# Designing a minibinder against an OmpA-like domain

The site on this OmpA-like domain-containing protein from Pseudomonadota posed a problem of mixed chemistry. Acidic, basic and amide side chains lay among hydrophobic ones, across helices and neighbouring strands. A binder had to cover the nonpolar patches while finding partners for the polar groups it shielded from water.

Target sequence: MNKPIQRSLAAGSLAAAFVLAGCVSRSDYDALQAQNQQLQSQVTQQQQQIATQQQQISRLQGAIKYTVNSDLLFPSGGYHMSAAGKRIIAKLAQRLASTQENKLVVNGYTDNAPIGPRLKQEGITSNEELSQKRAEDVMQFLISQGVKPDMVSAKGWGEASPVASNDTAAGRAKNRRVEITLAS

Starting design, an 89-residue minibinder: MKPEFLSKSLRKYFINKKKDPNSGRKFRKEMSKVIKLFKSIRFEKNPEYKYPYKIVLEDKKGDSYLLAFKNKKDFKEAVKIVKELAKKL

This is the structural model for those sequences.
């Protein structure tokens, strides 16, 4: 059995060495300064990249467009949605729930057919007015489904911006539409 | 004034909340700031909807915004305020 030797004084020497190692050299300070500046530059670059990505996300969301044929939503020559129309828009509202922080714009469009006498008796004299009333009815329903009033607006375009020829029945049917766009 | 400010300021008047005794004064104050922005203001009702009473606000670009009410008394108060403010224009 080897005889034990006490080394209590050696432990004190190690503690003193740790105290002296606390100084920061000029070169260490300069290196930390450079690293700090590099990290600050990286943070600035990352913030710029985030802003660019957020702008791209906003552009892509602005390109998202939900189109519904007006004949599915409204009675002929009417501007109050049918029960079936409300069901269609309710399903769309559920799909939009994940984007509740995005503003919605409800855009109404018609074909080029003139306003009939029934609507004129109700004070609607143009396709712009008809499409405006239709878009507003969809907006009111969306609000009743929980869409915040400050997150939705409605606009009627009348017969502007046709998506198909007004010279055919099929083209006119495509032009009779409501478009819901996401804005940010 | 932007639509965002209008909607944010007036959201408190939408009576999804318990009634605030100062709500009428707050509504008048906020509406007076923005009423010039609208070219058309309509008062309508549709009993088929959860909030059947509505004030429709159309801005100068043709965009419509909605203030919807469940309570007829709150709607009548809001309509009175809006009509009073509109007469001063």
């Amino acid at each position: 059995m080897n005889k034990p030797i006490q080394r209590s004084l050696a432990a004190g020497s190690l503690a003193a060495a740790f105290v002296l190692a606390g100084c920061v050299s000029r070169s260490d300070y300069d290196a930390l300064q450079a690293q700090n500046q590099q990290l600050q530059s990286q943070v600035t670059q990352q913030q710029q990249q985030i802003a660019t990505q957020q702008q791209q996300i906003s552009r892509l969301q602005g390109a998202i467009k939900y189109t519904v044929n007006s004949d599915l939503l409204f009675p002929s020559g009417g501007y109050h949605m049918s029960a079936a129309g409300k069901r269609i828009i309710a399903k769309l509202a559920q799909r939009l729930a994940s984007t509740q922080e995005n503003k919605l714009v409800v855009n109404g469009y018609t074909d080029n057919a003139p306003i009939g006498p029934r609507l004129k008796q109700e004070g609607i004299t143009s396709n712009e007015e008809l499409s405006q009333k239709r878009a507003e009815d969809v907006m009111q329903f969306l609000i009743s489904q929980g869409v915040k009033p400050d997150m939705v607006s409605a606009k009627g375009w009348g017969e502007a911006s046709p998506v198909a020829s007004n010279d055919t029945a099929a083209g006119r049917a495509k032009n009779r539409r409501v478009e819901i766009t996401l804005a940010s | 004034m932007k639509p965002e400010f209008l909607s944010k300021s007036l959201r408190k008047y939408f009576i999804n909340k318990k009634k605030d005794p100062n709500s009428g004064r707050k509504f008048r104050k906020e509406m007076s700031k923005v009423i010039k922005l609208f070219k058309s203001i309509r008062f309508e009702k549709n009993p088929e909807y959860k909030y059947p009473y509505k004030i429709v606000l159309e801005d100068k670009k043709g965009d419509s915004y909605l203030l919807a009410f469940k309570n007829k008394k709150d709607f009548k108060e809001a309509v009175k305020i809006v009509k009073e403010l509109a007469k001063k224009l």

All structures and binding outcomes here were computed, with no experimental measurement behind them. Each variant carried one substitution in the binder and was compared with the incumbent, the best design up to that point.

## 1. Arg11 to Ala

Changing Arg11 to Ala, in the binder's first helix, left predicted binding about unchanged. The arginine had formed a salt bridge with target Asp150 while lying near the like charge of Lys148, and the alanine made no lasting contact. An attraction and a repulsion may have roughly cancelled. The starting design remained the incumbent.

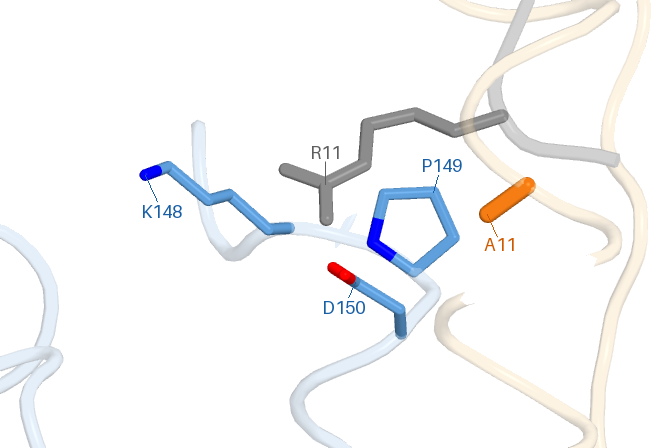
Arg11 to Ala beside target Lys148, Pro149 and Asp150, with the old side chain gray, the new one orange and target residues blue. Here and below, any dashes link polar atoms that lie close in one sampled model; the discussion ignores those that don't recur across predictions.

## 2. Glu4 to Leu

Substituting Glu4 to Leu in the N-terminal loop reduced predicted binding. The glutamate had rested against target Lys103 and paired with its charge. Leucine could not form that salt bridge and found no stable hydrophobic contact instead, which probably explained the loss. Glu4 was retained.

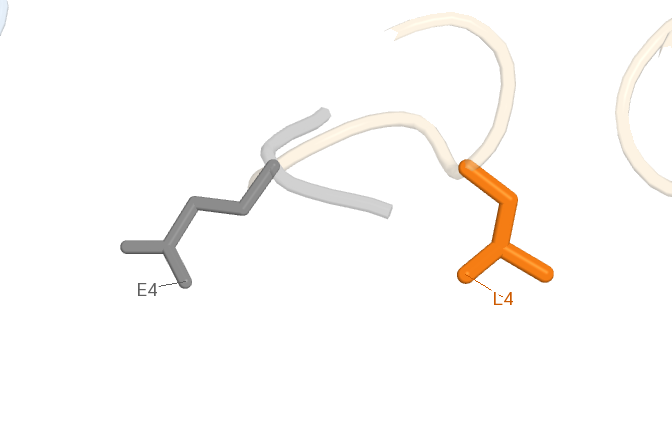
Glu4 to Leu, with the old binder overlaid on the new pose and no target residue near enough to draw.

## 3. Tyr49 to Leu

The loop substitution Tyr49 to Leu brought a large predicted loss. The tyrosine had lain against target Lys86, Asp137, Gln140 and Phe141 and hydrogen-bonded to Asp137. Leucine offered neither a flat ring nor a hydroxyl, suggesting that hydrophobicity alone was insufficient. The variant could not be placed reliably on the target, so its contacts were uncertain, and it was dropped.

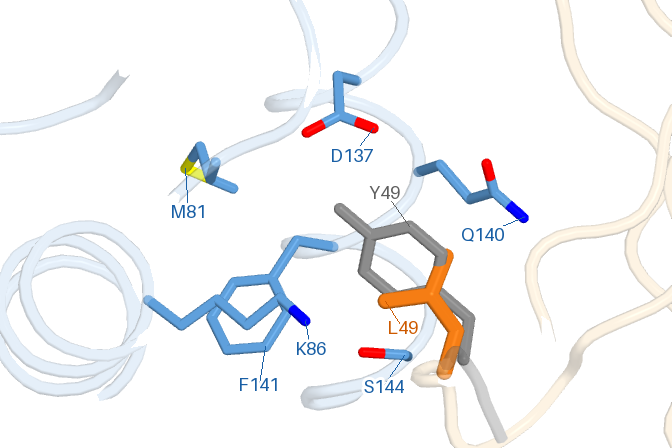
Tyr49 to Leu near target Lys86, Asp137, Gln140 and Phe141.

## 4. Asp63 to Phe

With Asp63 to Phe, in the binder's third strand, predicted affinity was higher. The aspartate had only grazed target Ser153, Ala154 and Lys155, whereas the phenylalanine settled against Val105 and Lys155. A valine and the long carbon chain of a lysine can make a good surface for a ring, and covering it probably mattered more than a carboxylate with no salt bridge. This variant became the incumbent.

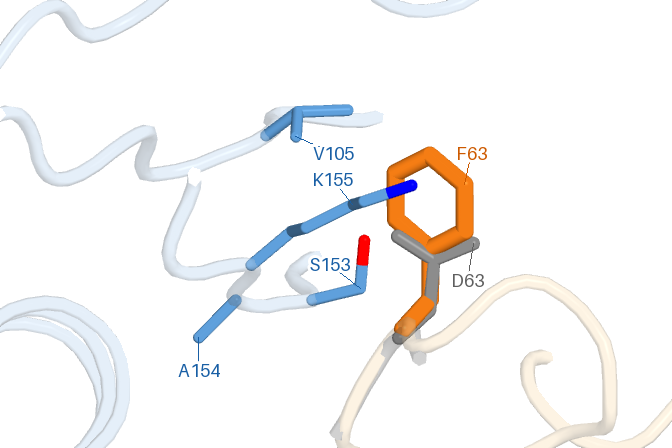
Asp63 to Phe alongside target Val105, Ser153, Ala154 and Lys155.

## 5. Lys50 to His

The variant carrying Lys50 to His was predicted to bind more weakly. The loop lysine had leaned on target Ser144, which the histidine scarcely reached. A shorter, stiffer side chain may have followed the surface less well. The lysine stayed.

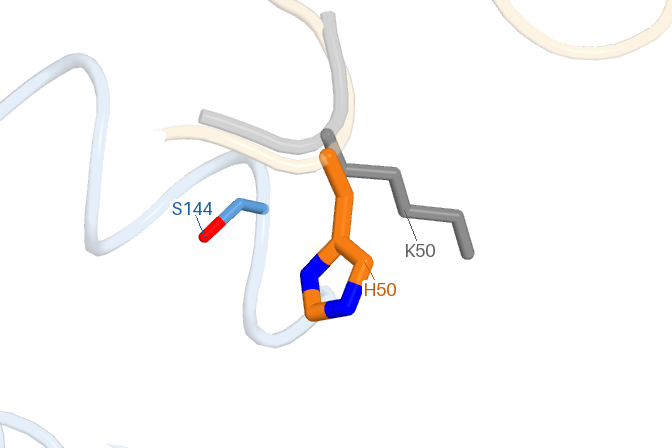
Lys50 to His next to target Ser144.

## 6. Leu66 to Tyr

Leu66 to Tyr, in the third strand, sharply reduced predicted binding. Both side chains contacted target Met139, Gln140 and Ile143. Elsewhere, however, binder Glu44 lost its salt bridge to target Lys133, and binder Tyr51 lost its backbone hydrogen bond to Gln140. The larger ring probably crowded a spot that fitted leucine, displacing the surrounding polar pairs. The substitution was discarded.

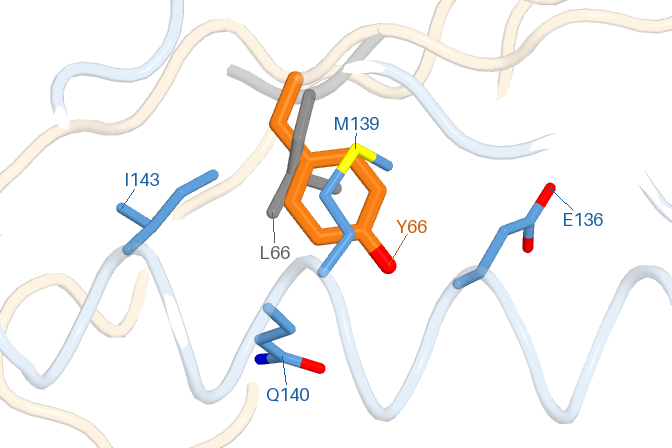
Leu66 to Tyr against target Glu136, Met139, Gln140 and Ile143.

## 7. Tyr49 to Ser

For Tyr49 to Ser, predicted affinity was much lower. Serine kept a hydroxyl but gave up the tyrosine's contacts and only brushed target Ser144. The binder's Glu44 switched from target Lys133 to Gln140, while its Tyr51 and Lys54 lost their hydrogen bonds to Gln140. A new bond from binder Ser7 to the backbone of target Pro149 did not compensate. The tyrosine, which apparently steadied the surrounding network, was kept.

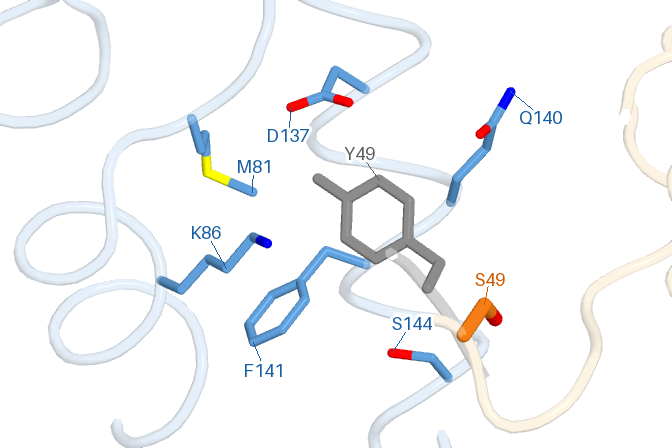
Tyr49 to Ser with target Lys86, Asp137, Gln140, Phe141 and Ser144.

## 8. Lys50 to Tyr

A predicted loss followed Lys50 to Tyr. Like histidine, tyrosine made only glancing contact with target Ser144, where lysine had packed. Both rings may have lacked a useful flexibility or positive charge, though the contacts could not distinguish these explanations. The incumbent stood.

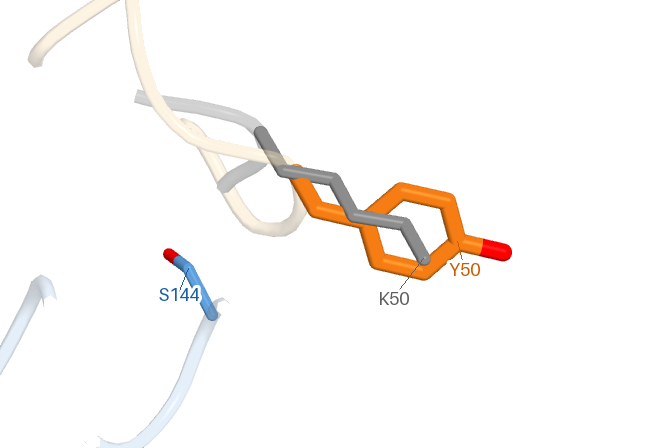
Lys50 to Tyr next to target Ser144.

## 9. Tyr65 to Phe

Tyr65 to Phe, in the third strand, improved predicted binding. The ring lay against target Ser153 with or without its hydroxyl, which had made no hydrogen bond to the target. The visible change came in the N-terminal loop, where binder Phe5 gained contact with target Met151, Val152 and Ala183. Removing the polar group may have let that loop settle closer. The new incumbent carried both Phe63 and Phe65.

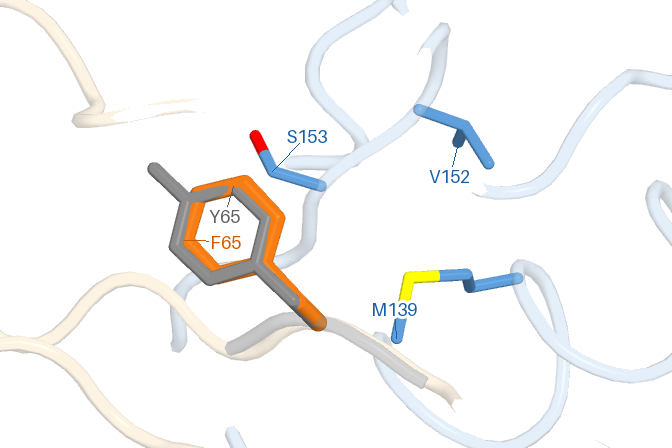
Tyr65 to Phe near target Met139, Val152 and Ser153.

## 10. Lys2 to Arg

The substitution Lys2 to Arg lowered predicted affinity. The lysine had lightly touched target Ser184, and arginine held no consistent contact. Along the same loop, binder Pro3 came away from target Val105, and binder Phe5 from Val152 and Ser153. Although the charge was preserved, the broader guanidinium group may have unsettled the loop. Lys2 was retained.

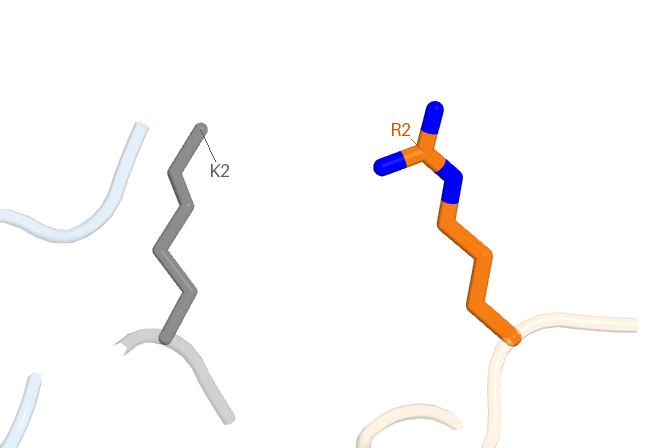
Lys2 to Arg, with the old binder overlaid on the new pose and no target residue near enough to draw.

## 11. Glu4 to Arg

Predicted binding was essentially unchanged by Glu4 to Arg. In this incumbent, the glutamate no longer had a stable target partner, and arginine merely skimmed target Ser153. Binder Phe5 gained contact with target Leu104 and binder Lys50 with Ser144, while binder Glu58 approached the like-charged Glu136. The charge reversal was probably tolerated because the earlier salt bridge to target Lys103 had already gone. It was not carried forward.

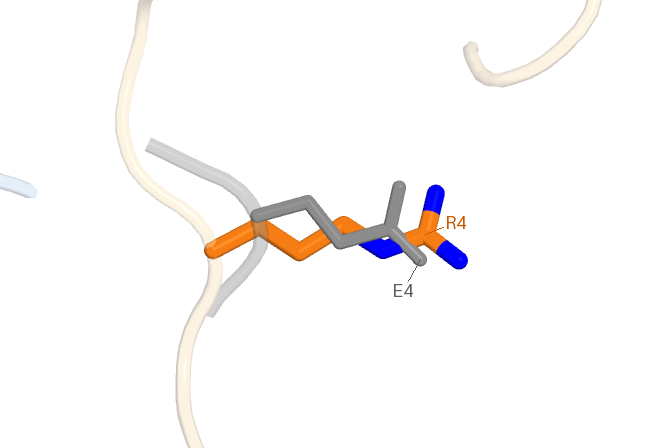
Glu4 to Arg, with no target residue close enough to be shown.

## 12. Arg11 to Lys

With Arg11 to Lys, the binder was predicted to bind more weakly. Lysine kept the salt bridge to target Asp150 and no longer lay against Lys148. However, binder Pro3 lost contact with target Val105, and binder Phe5 with Lys103 and Met151. Binder Lys50 and Tyr51 gained some packing, and Glu58 again neared target Glu136. The loosened N-terminal loop was a plausible cause, though its link to the substitution was unclear. The variant was set aside.

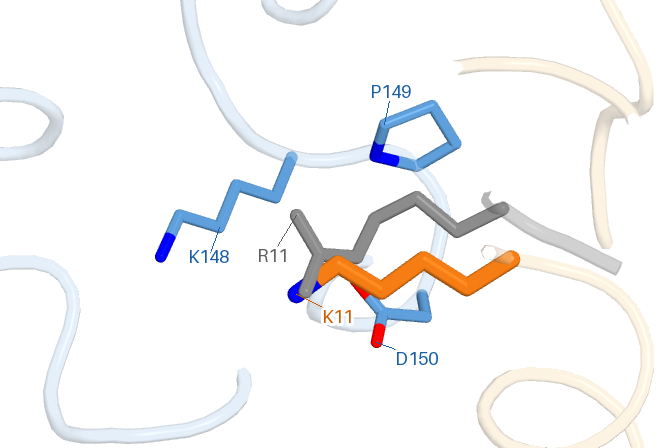
Arg11 to Lys beside target Lys148, Pro149 and Asp150.

## 13. Tyr49 to His

Tyr49 to His produced a large predicted loss. Histidine contacted target Gln140 and Ser144, but missed Lys86, Phe141 and the hydrogen bond to Asp137. Binder Glu44 again traded target Lys133 for Gln140, and binder Pro3 and Arg11 also lost packing. Together with the leucine and serine variants, this suggested a need for tyrosine's combination of broad ring and far-reaching hydroxyl. Tyr49 remained.

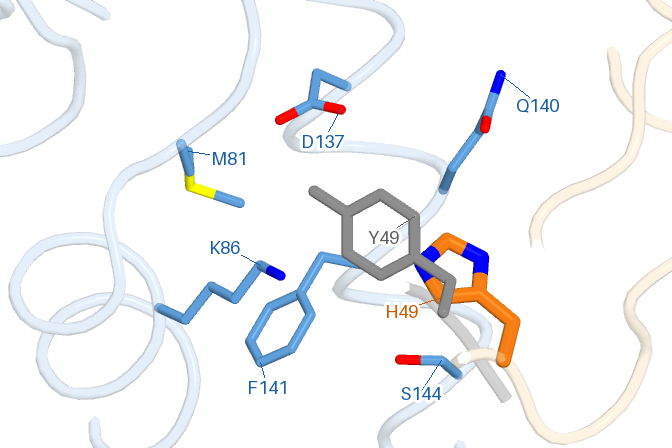
Tyr49 to His with target Lys86, Asp137, Gln140, Phe141 and Ser144.

## 14. Arg11 to Ala

Made this time alongside Phe63 and Phe65, Arg11 to Ala gave a predicted gain. The salt bridge to target Asp150 and the close approach to Lys148 both disappeared, as before, but now the alanine sat against Pro149 and Asp150. Binder Lys2 gained a hydrogen bond to target Ser184 and binder Phe5 reached Leu104, although binder Glu58 drew near Glu136.

With the neighbouring loop already better seated, a small side chain may have allowed a closer fit than arginine or lysine could. That would explain why the same substitution had been neutral in the starting design. This variant became the incumbent.

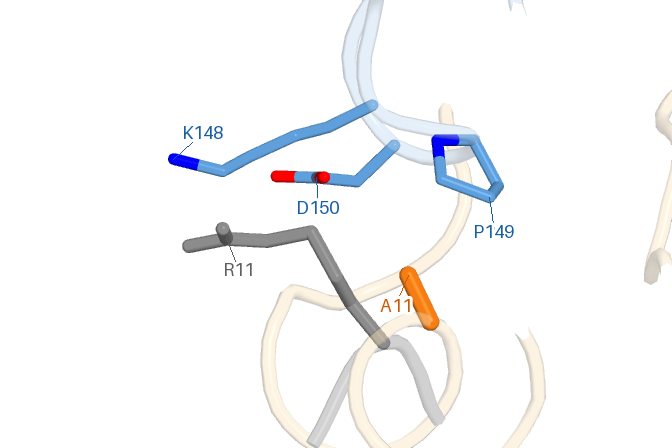
Arg11 to Ala beside target Lys148, Pro149 and Asp150.

## 15. Leu6 to Ile

Leu6 to Ile made no clear difference to predicted affinity. Isoleucine kept this loop position's contact with target Asp150 and added Pro149, but binder Lys2 lost its bond to Ser184 and binder Phe5 slipped off Leu104. These changes seemed to offset one another, and Leu6 was kept.

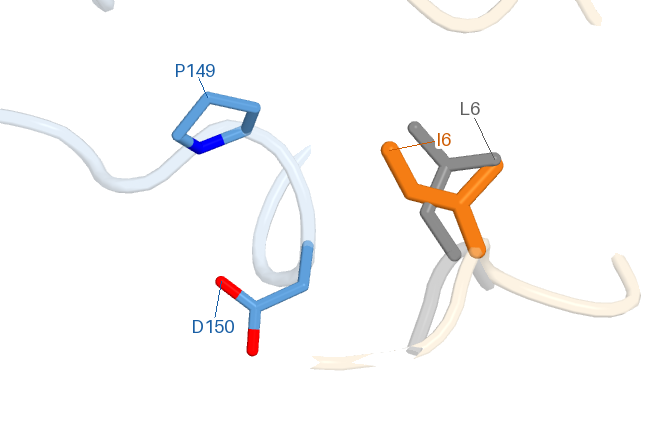
Leu6 to Ile against target Pro149 and Asp150.

## 16. Ser7 to Asn

After Ser7 to Asn, predicted binding was about the same. Both small polar residues made only marginal contact with target Asp150, so this loop position probably contributed little. The incumbent was unchanged.

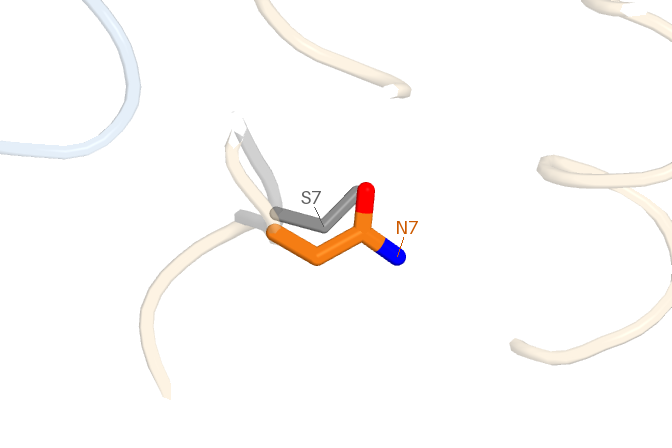
Ser7 to Asn, with no target residue close enough to be shown.

## 17. Lys54 to Tyr

In the second strand, Lys54 to Tyr reduced predicted binding. Tyrosine still lay against target Gln140 but did not reproduce the lysine's hydrogen bond. Binder Tyr51 gained contact with target Ile143, while binder Lys2 lost its bond to Ser184 and Pro3 left Val105 and Ser153. The flexible amine was probably a better partner for the glutamine, and the lysine was retained.

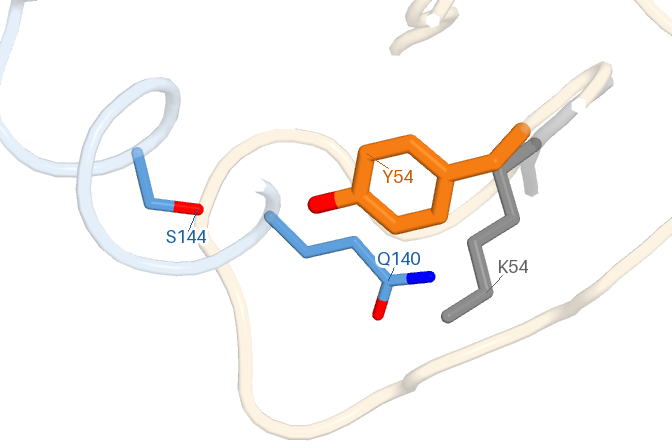
Lys54 to Tyr near target Gln140 and Ser144.

## The resulting design

The best design was variant 14, combining Asp63 to Phe, Tyr65 to Phe and Arg11 to Ala. It was predicted to bind far more tightly than the starting design, and its interface was modelled with confidence.

Final sequence: MKPEFLSKSLAKYFINKKKDPNSGRKFRKEMSKVIKLFKSIRFEKNPEYKYPYKIVLEDKKGFSFLLAFKNKKDFKEAVKIVKELAKKL

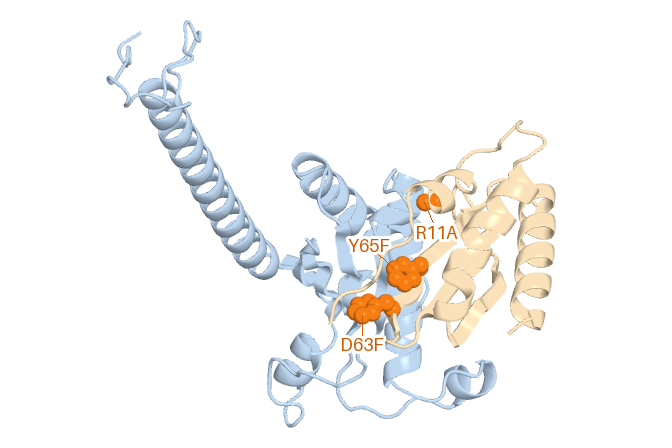
The whole final complex, with the target pale blue, the binder pale orange and the side chains that differ from the start as orange spheres.

## What the target wants from a binder

On the target's helical face, the predictions favored tyrosine at binder position 49, covering Lys86 and Phe141 and hydrogen-bonding to Asp137. They also favored a compact leucine at 66 against target Met139 and Ile143, and lysines at 50 and 54, the latter bonding to Gln140. Binder Arg42, Glu44 and Glu48 formed salt bridges with target Glu136, Lys133 and Lys86 respectively, and binder Ser64 bonded backbone to backbone with target Ala154, though none of these four positions was varied.

Along the target's strands, the predictions favored nonpolar packing, with phenylalanine at binder positions 63 and 65 and an N-terminal loop that laid Pro3 and Phe5 on the surface. With those in place, alanine was preferred at 11, against target Pro149 and Asp150. Binder positions 6 and 7 tolerated the conservative changes tried.

The predictions argued most strongly against replacing binder Tyr49 or enlarging Leu66 to tyrosine. They also disfavored rings at 50 and 54, arginine at 2, lysine at 11 and, while Glu4 was paired with target Lys103, leucine at 4. Added bulk was favored where it covered underused nonpolar surface, and disfavored where it cost existing hydrogen bonds or packing.